User: The target is the sporulation inhibitor of replication protein SirA from Paenisporosarcina: MRTYKIFHIKKAYQPFVLGREKMLQEILGRDNMQSNQDHNEMTYVCEKIDEEFIKQSLERKLSRLFSHNEQDMHKLLLEHPLKGSIQMKFEPYCVHVWCKGSHMLDLDLFAGFSDSSDCYMAFQQEEASFGWLKPIKVGSIHSFTEILDFA

The starting design is a 63-residue minibinder: NPNRPLTRMERELVEWRIEEVKKAMLRDYGIKINKQEAIDLLREELIAEGDDKLLDALEAYAN

Predicted starting complex, target first:
């Protein structure tokens, strides 16, 4: 099981966040995020998530072998017969993701976010790692890495 | 509440914005300003932008 929190960083604050990704992981990426104070900190540097745009992007970009189930409001279950499943929960400033199966699922999912913006950032809970969902060219070493370096 | 403690995020963000003001004054006008001067200019900028949250954090930082 791979668990992510995905945030949409304000474009104006992308230069602030570059080089401070570890700090943001410690503040925003925690499992025990408290409601009011954590919400207030998210709104400084994050945009609201456009839930419908993301759902529509995924429907366009994913293989037709994926089934799309909107079981509950603000949730999406994606299932692929060979790759596995993705469960998503949409909050105003954060998308929670649970991936089961192939790492190809993670790349498929991340492509859906990057269609609208290159300022999406994901924090993986299990390995306490982070990444931008679209490459930001800050040096030659970064141009070689996938959108996210998740093991 | 201008006397409130700052969060880590708020402190980092305010300090970054102060340094950006200093850089802009040097780059655009050739003028080197001190920290208090940058705070004063940033205050005016945040008022003009209508950024009440960051303005509140700046006032807590400056106190």
């Amino acid at each position: 099981m791979r668990t992510y929190k995905i945030f949409h960083i304000k474009k104006a604050y992308q230069p602030f966040v570059l080089g401070r990704e570890k700090m943001l992981q410690e503040i925003l990426g925690r499992d025990n995020m408290q409601s009011n104070q954590d919400h207030n900190e998210m709104t400084y540097v994050c945009e609201k998530i456009d839930e419908e745009f993301i759902k529509q992007s995924l429907e366009r970009k994913l293989s037709r072998l994926f089934s799309h189930n909107e079981q509950d409001m603000h949730k999406l279950l994606l299932e692929h017969p060979l790759k596995g499943s993705i469960q998503m929960k949409f909050e105003p400033y954060c998308v929670h993701v649970w991936c089961k199966g192939s790492h190809m699922l993670d790349l498929d999912l991340f492509a859906g976010f990057s269609d609208s913006s290159d300022c999406y950032m994901a924090f993986q809970q299990e390995e306490a790692s982070f990444g931008w969902l679209k490459p930001i060219k800050v040096g030659s070493i970064h141009s070689f890495t996938e959108i996210l370096d998740f093991a | 509440n201008p006397n409130r403690p700052l969060t880590r995020m708020e402190r980092e963000l305010v300090e970054w914005r102060i340094e950006e003001v200093k850089k802009a004054m040097l780059r655009d006008y050739g003028i080197k300003i001190n920290k208090q001067e940058a705070i004063d200019l940033l205050r005016e900028e945040l008022i003009a932008e209508g950024d009440d949250k960051l303005l509140d954090a700046l006032e807590a930082y400056a106190n």

Where do they meet?

Expert: The binder's first helix lies against a mostly helical patch of SirA. There, target Tyr13, Phe16, Met23, Ile27, Tyr44 and Val45 offer aromatic and greasy surface, alongside the charged Arg20, Glu26 and Glu41. The binder's third helix also reaches target Tyr44. Every structure and outcome here is predicted, and none rests on measurement.

User: What do Arg8→Met, Leu13→Asp and Arg17→Trp do to the binder?

Expert: All are in the first helix. Arg8 touches target Met23 and forms a salt bridge with Glu26, Leu13 nestles against target Tyr13, Phe16 and Tyr44, and Arg17 hydrogen-bonds to target Tyr13. Computed binding goes down sharply, and no reliable placement emerges. Burying aspartate's charge among aromatic rings is a plausible cause, though the swaps are not separated.

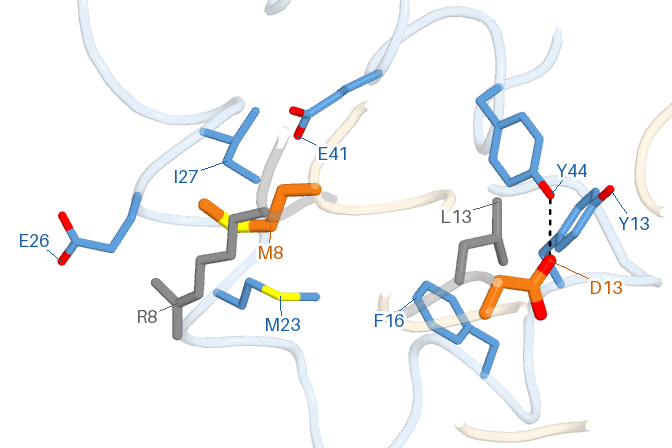
Leu13→Asp and Arg8→Met, with old side chains gray, new ones orange, and target residues including Tyr13, Phe16, Met23 and Glu26 blue. Throughout, dashed lines are the polar contacts of just the one model drawn; the text follows the consensus of the predictions, so the two can differ.

User: What about Glu10→Gln, Glu12→Gln and Leu13→Met?

Expert: Near Leu13 on that helix, Glu10 hydrogen-bonds to target Tyr44, while Glu12 touches target Phe16 and Met23 and pairs with Arg20. This is a far poorer predicted binder than the start. Met13 keeps leucine's aromatic partners, but Gln10 only grazes target Glu41, and Gln12 reduces the salt bridge to a hydrogen bond. Weaker polar contacts may be responsible.

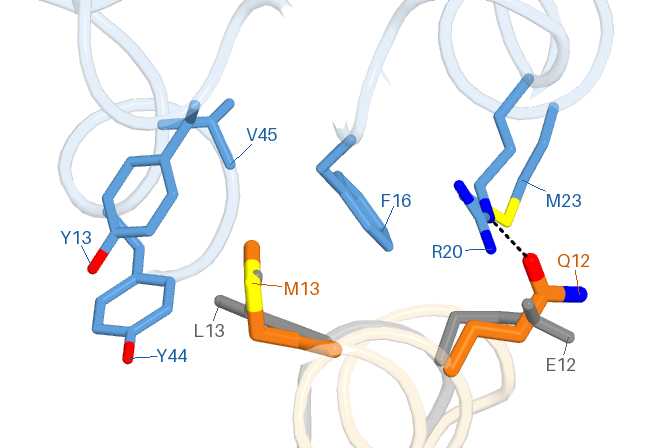
Leu13→Met and Glu12→Gln beside target Tyr13, Phe16, Arg20 and Tyr44.

User: And Leu13→Ala alone?

Expert: This trims the side chain lying against target Tyr13, Phe16 and Tyr44 to a methyl group. Computed binding goes down steeply, with no dependable docking position. Alanine probably leaves a gap that needs a larger hydrophobic group.

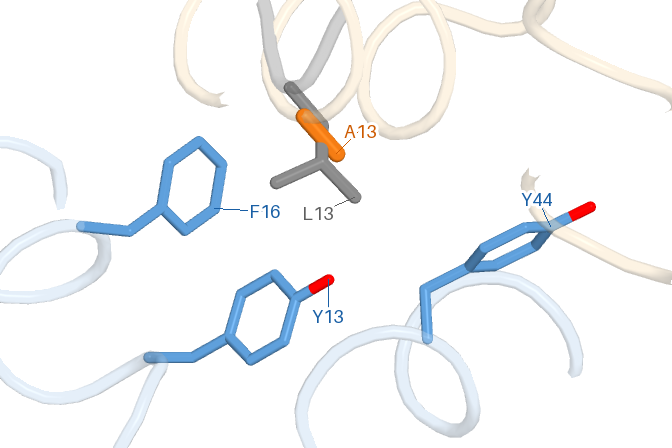
Leu13→Ala with target Tyr13, Phe16 and Tyr44.

User: How does Met9→Phe fare?

Expert: Met9, in the first helix, touches target Leu24, Ile27, Glu41 and Val45. Computed binding goes up, making this the running best. Phe9 keeps those partners and adds target Phe16, Met23 and Tyr44, while binder Leu13 now reaches target Val45. The broad, rigid ring seems to fill this mostly hydrophobic pocket more completely than methionine's slender chain.

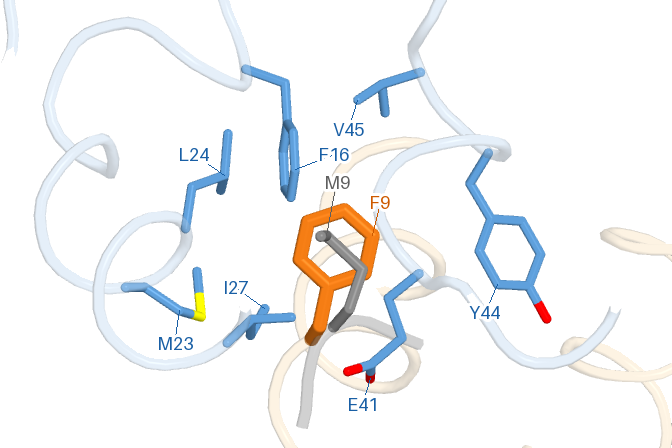
Met9→Phe among target Phe16, Met23, Leu24, Ile27, Tyr44 and Val45.

User: With Phe9 carried forward, what do Trp16→Phe and Asp40→Glu do?

Expert: Binder Trp16, in the first helix, covers target Tyr13, Pro15 and Phe16. Asp40, in the second, has no lasting contact with SirA. Computed binding is about level, so neither swap is kept. The smaller ring meets the same residues and Glu40 stays unengaged, which suggests that tryptophan's extra bulk is dispensable.

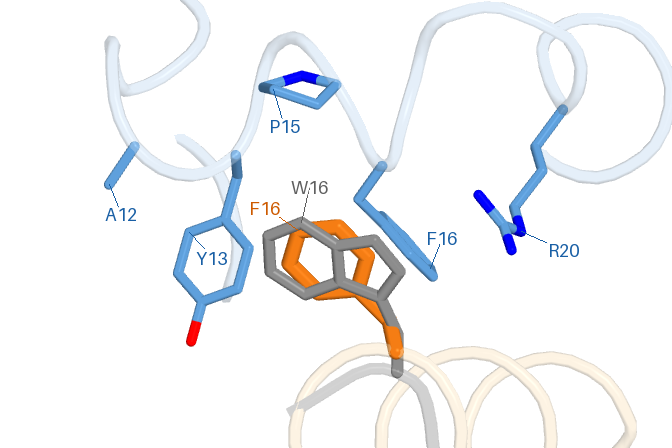
Binder Trp16→Phe against target Tyr13, Pro15 and Phe16.

User: What if Trp16→Phe comes with Ala62→Val?

Expert: Trp16 starts on the same patch, and Ala62, in the third helix, makes no regular target contact. Computed binding is essentially unchanged, and the running best stands. Phenylalanine again keeps tryptophan's partners, and Val62 finds none, consistent with either ring serving here.

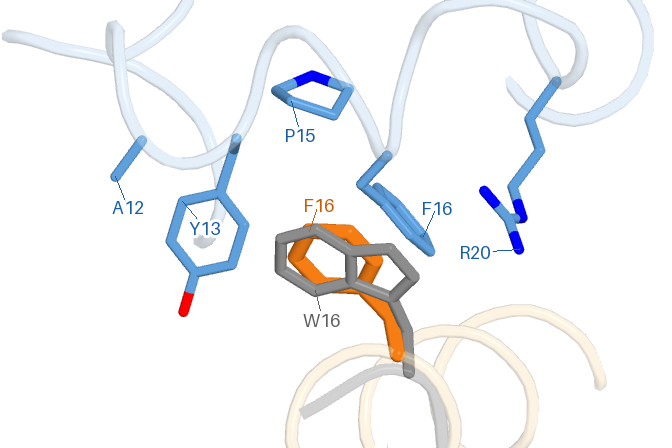
Binder Trp16→Phe near target Ala12, Tyr13, Pro15 and Phe16.

User: How about Glu10→Met, Leu13→Glu and Trp16→Phe?

Expert: Glu10 hydrogen-bonds to target Tyr44 but lies near the like-charged Glu41, while Leu13 and Trp16 cover the target's aromatic patch. The result is a much poorer predicted binder. Met10 touches target Tyr44 and Glu13 hydrogen-bonds to it, but the binder shifts and its Thr7 loses target Glu41. A charge at position 13 is again the likely trouble, though it is not isolated.

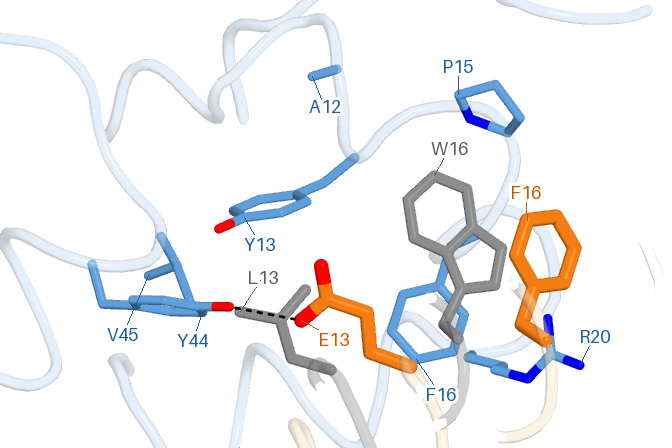
Leu13→Glu and Trp16→Phe with target Tyr13, Pro15, Phe16 and Tyr44.

User: What does Arg17→Glu do?

Expert: Arg17 both leans on target Tyr13 and hydrogen-bonds to it. Computed binding goes down. Glu17 keeps a hydrogen bond but loses the packing, and binder Glu10 lets go of target Tyr44. Arginine's length and flat charged tip may suit the tyrosine ring better than a carboxylate does.

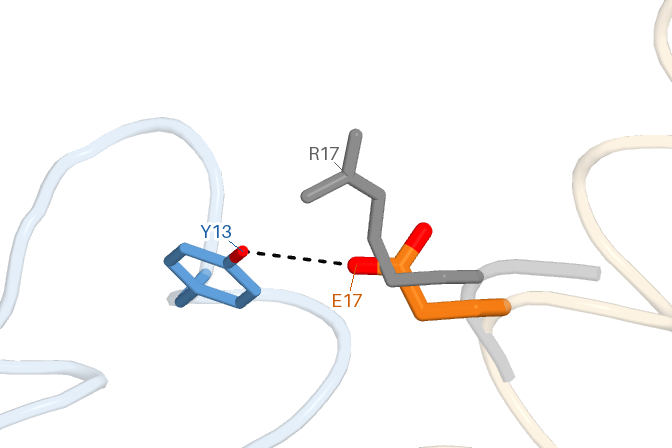
Arg17→Glu beside target Tyr13.

User: And Arg8→Val, Phe9→Ile and Leu13→Phe?

Expert: Arg8 pairs with target Glu26, Phe9 fills the pocket, and Leu13 meets the aromatic patch. Computed binding goes down by a wide margin. Val8 touches target Ile27 and forms no salt bridge, Ile9 retains only target Leu24, Ile27 and Glu41, and Phe13 keeps leucine's partners. An underfilled pocket and the lost charge pair could both contribute.

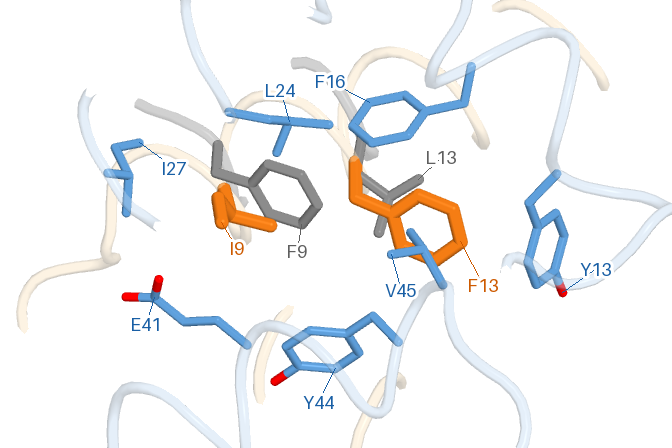
Phe9→Ile and Leu13→Phe among target Tyr13, Phe16, Leu24, Ile27 and Tyr44.

User: What happens with Phe9→Tyr?

Expert: This adds a hydroxyl to the ring surrounded by target Phe16, Met23, Leu24, Ile27 and their neighbors. It makes a far poorer predicted binder. Tyr9 keeps most contacts, loses target Val45 and hydrogen-bonds to the backbone of target Glu41. The contacts hardly explain so large a drop; perhaps stripping water from the hydroxyl costs more than that bond repays.

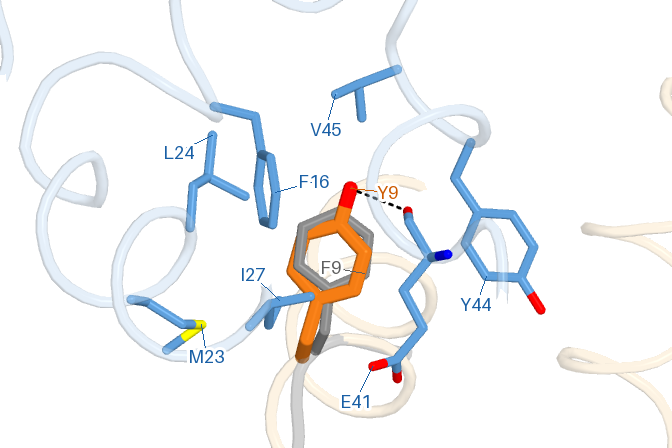
Phe9→Tyr with target Phe16, Met23, Ile27, Glu41 and Val45.

User: What about Leu13→Met with Trp16→Phe?

Expert: Leu13 touches target Tyr13, Phe16, Tyr44 and Val45, and Trp16 covers target Tyr13, Pro15 and Phe16. This is a better predicted binder, and both swaps join Phe9 in the running best. Met13 keeps the aromatic partners, and the new ring rests on target Pro15 and Phe16. Binder Glu10 turns to target Gln37, while binder Asp51 hydrogen-bonds to target Tyr44. Since Trp16→Phe appeared in two neutral trials, flexible methionine may be fitting better, but the gain could require both swaps.

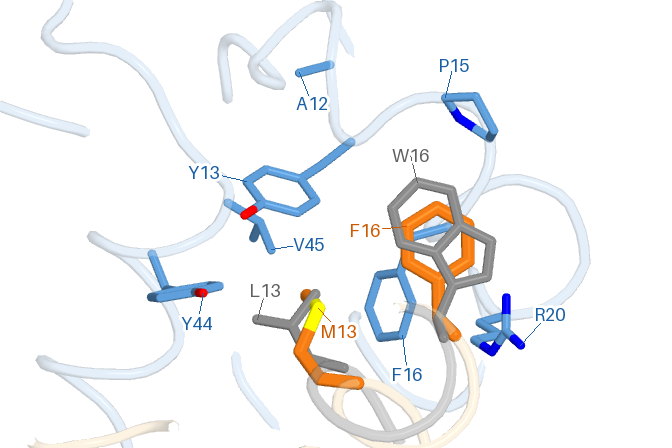
Leu13→Met and Trp16→Phe against target Tyr13, Pro15, Phe16 and Tyr44.

User: From there, what do Asp51→Trp and Ala62→Val do?

Expert: Asp51, in a binder loop, touches target Tyr44 and hydrogen-bonds to it, while Ala62 has no steady partner. Computed binding goes down. Trp51 lies against the tyrosine without that bond, and Val62 adds no contact, so the missing bond is a reasonable suspect.

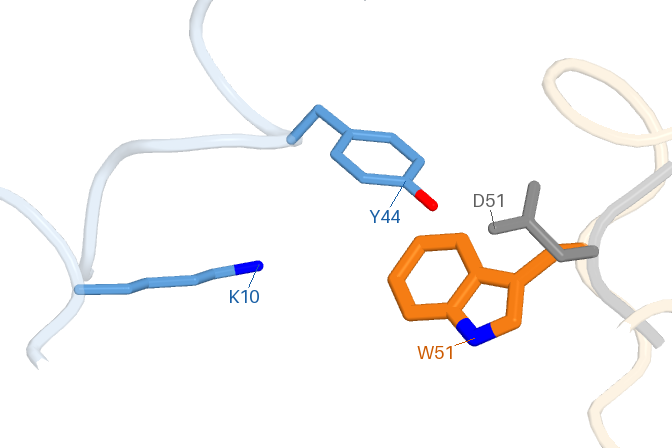
Asp51→Trp with target Lys10 and Tyr44.

User: How do Glu12→Asp, Met13→Pro and Asp51→Ser fare?

Expert: Glu12 pairs with target Arg20, Met13 sits on the aromatic patch, and Asp51 bonds to target Tyr44. Computed binding goes down heavily, and the binder cannot be placed with confidence. Proline lacks the backbone hydrogen that a helix relies on and may distort the main contact helix, although the other swaps could matter too.

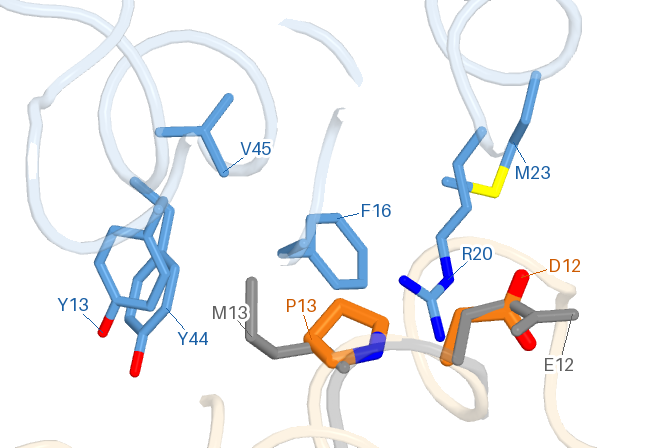
Met13→Pro and Glu12→Asp, laid onto the earlier design's pose, near target Tyr13, Phe16, Arg20 and Tyr44.

User: And Phe9→Trp, Glu10→Asp and Lys53→Glu?

Expert: Phe9 occupies the pocket, Glu10 hydrogen-bonds to target Gln37, and Lys53, in the third helix, bonds to target Asn40. The trial yields a much poorer predicted binder. Trp9 reaches only target Met23, Ile27 and Glu41, while Asp10 and Glu53 scarcely brush the old partners. Tryptophan may be too large to seat properly, but the lost hydrogen bonds cloud that reading.

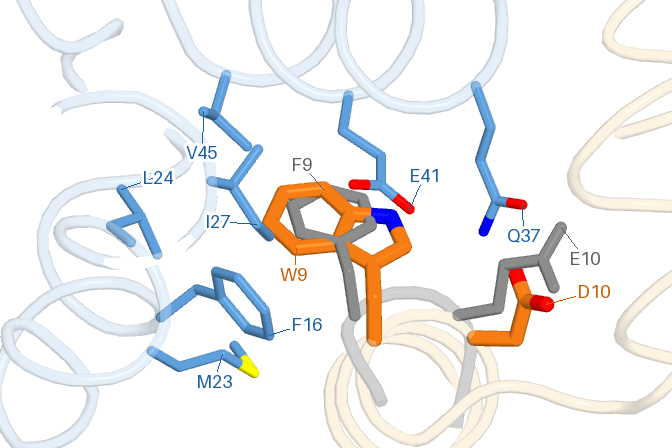
Phe9→Trp and Glu10→Asp beside target Met23, Ile27, Gln37 and Glu41.

User: What comes of Glu12→Ala and Met13→Leu?

Expert: Glu12 touches target Phe16 and Met23 and pairs with Arg20, and Met13 meets target Tyr13, Phe16 and Tyr44. Here computed binding goes down. Both replacements keep the packing partners, but alanine cannot form the salt bridge. That loss probably matters, and the return to leucine may add to it.

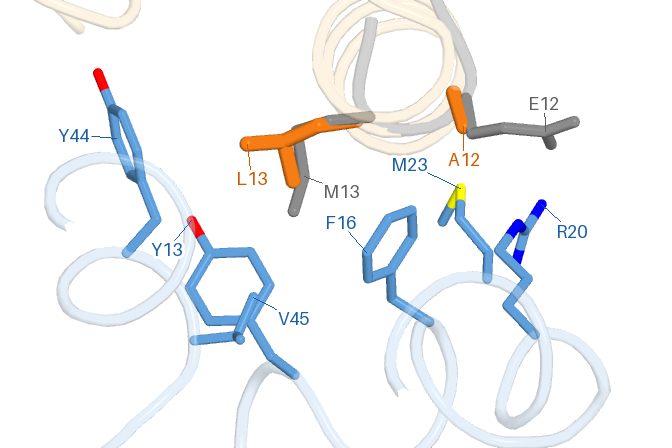
Met13→Leu and Glu12→Ala with target Tyr13, Phe16, Arg20 and Met23.

User: What about Thr7→Asn, Phe9→Ile and Asp51→Tyr?

Expert: Thr7, in the first helix, touches target Gln37 and hydrogen-bonds to Glu41. Phe9 fills the pocket, and Asp51 bonds to target Tyr44. Computed binding goes down drastically, leaving no trustworthy arrangement to inspect. Isoleucine at position 9 has now featured in two large drops, which hints at a poor fit, though both involved other swaps.

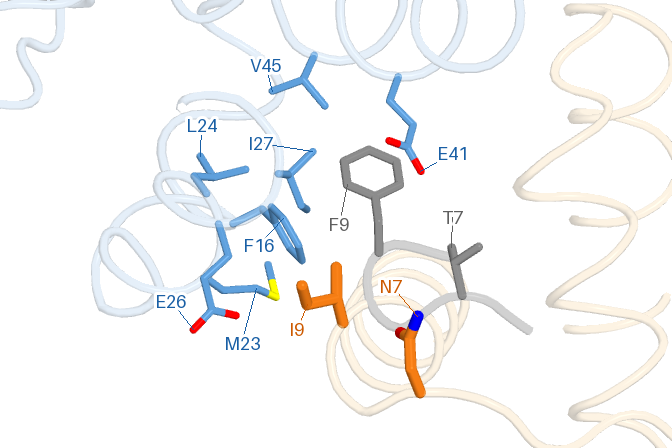
Phe9→Ile and Thr7→Asn near target Phe16, Met23, Ile27 and Glu41.

User: What does Asp51→Trp do by itself?

Expert: It replaces the loop residue that hydrogen-bonds to target Tyr44. The design is a poorer predicted binder. Trp51 touches target Tyr13 and Tyr44, but in this setting the extra ring contact apparently fails to make up for the bond.

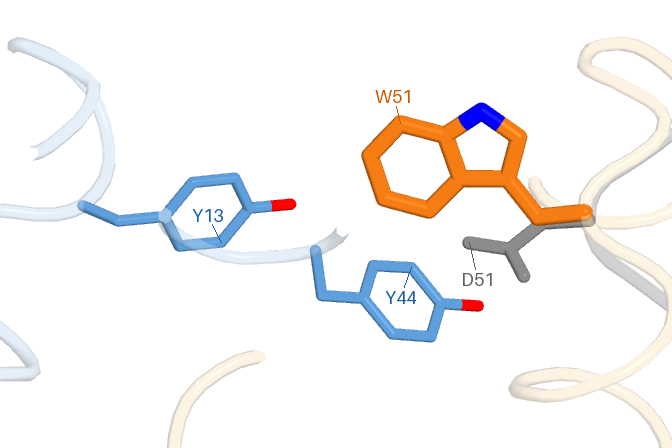
Asp51→Trp beside target Tyr13 and Tyr44.

User: And Pro5→Gln, Glu10→Tyr and Asp51→Trp together?

Expert: Pro5, early in the first helix, has no lasting target contact. Glu10 bonds to target Gln37, and Asp51 to target Tyr44. Computed binding goes up, and all three swaps enter the running best.

The binder shifts. Gln5 lies against target Met23, Glu26 and Ile27, hydrogen-bonding to Glu26. Tyr10 touches and hydrogen-bonds to target Glu41, and Trp51 rests on target Tyr44. Binder Pro2 gains target Arg30 and binder Leu6 gains target Ile27 and Glu41, while Thr7 loses its partners. Because Asp51→Trp alone is unfavorable, the gain probably comes from one or both of the other swaps, or from the combination in its new position.

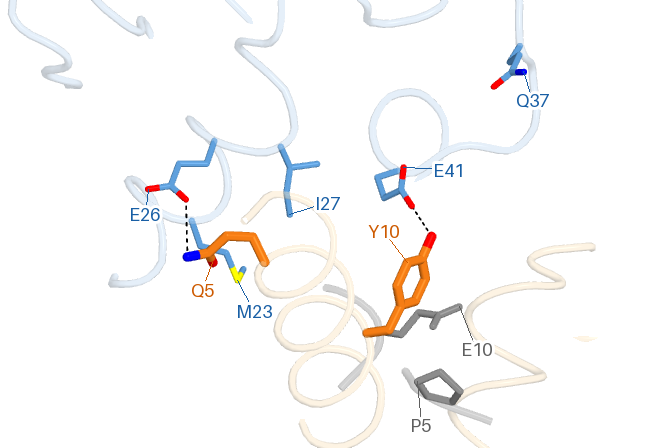
Glu10→Tyr and Pro5→Gln with target Met23, Glu26, Ile27, Gln37 and Glu41.

User: What do Tyr10→Arg and Phe16→Lys do to that binder?

Expert: Tyr10 bonds to target Glu41, and binder Phe16 covers target Tyr13, Pro15 and Phe16. Computed binding goes down sharply, with no convincing placement. Flexible, charged chains probably replace these rings poorly, even with an acidic target residue nearby, but neither swap is isolated.

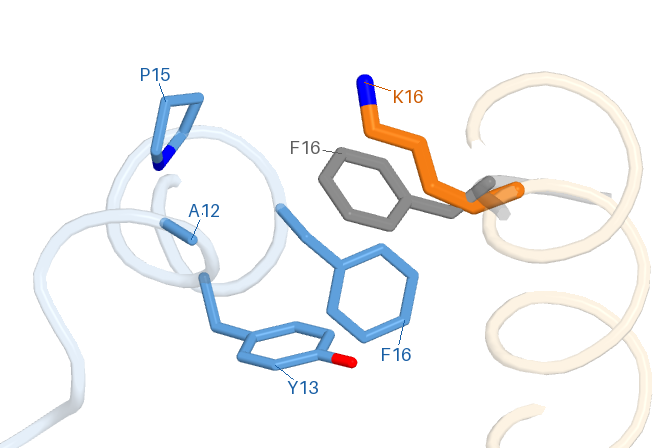
Binder Phe16→Lys near target Ala12, Tyr13, Pro15 and Phe16.

User: Which design is best overall?

Expert: It carries Pro5→Gln, Met9→Phe, Glu10→Tyr, Leu13→Met, Trp16→Phe and Asp51→Trp. It is a far better predicted binder than the start, with a confidently modelled interface.

Its sequence is: NPNRQLTRFYREMVEFRIEEVKKAMLRDYGIKINKQEAIDLLREELIAEGWDKLLDALEAYAN

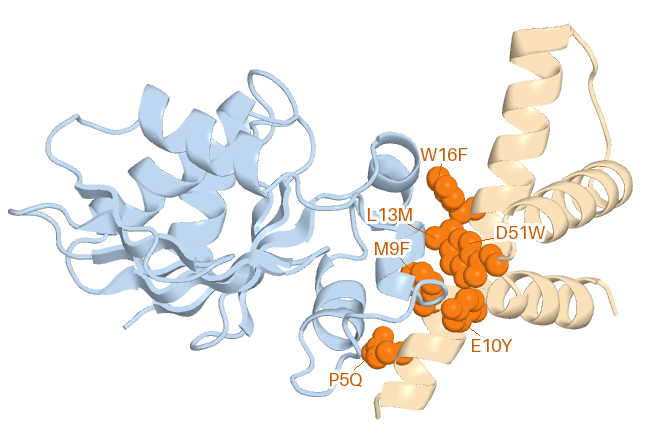
The whole final complex, with the target pale blue, the binder pale orange, and side chains that differ from the start as orange spheres.

User: So what does this target want from a binder?

Expert: The predictions favor a helix with a hydrophobic stripe at binder positions 9, 13 and 16. Phenylalanine at 9 suits the pocket around target Met23, Ile27 and Val45. Methionine or leucine at 13 covers target Tyr13 and Phe16, and phenylalanine or tryptophan at 16 extends that cover to target Pro15, with methionine plus phenylalanine the preferred pairing.

Around the stripe, they favor binder Glu12 opposite target Arg20 and binder Arg17 against target Tyr13. Binder Gln5, Tyr10 and Trp51, meeting target Glu26, Glu41 and Tyr44 respectively, are supported only as a set.

Single swaps argue against tyrosine at 9, alanine at 13, glutamate at 17 and an unaccompanied tryptophan at 51. Combined swaps suggest, less certainly, avoiding isoleucine or tryptophan at 9, acids or proline at 13, lysine at 16, and losing the salt bridge at 12.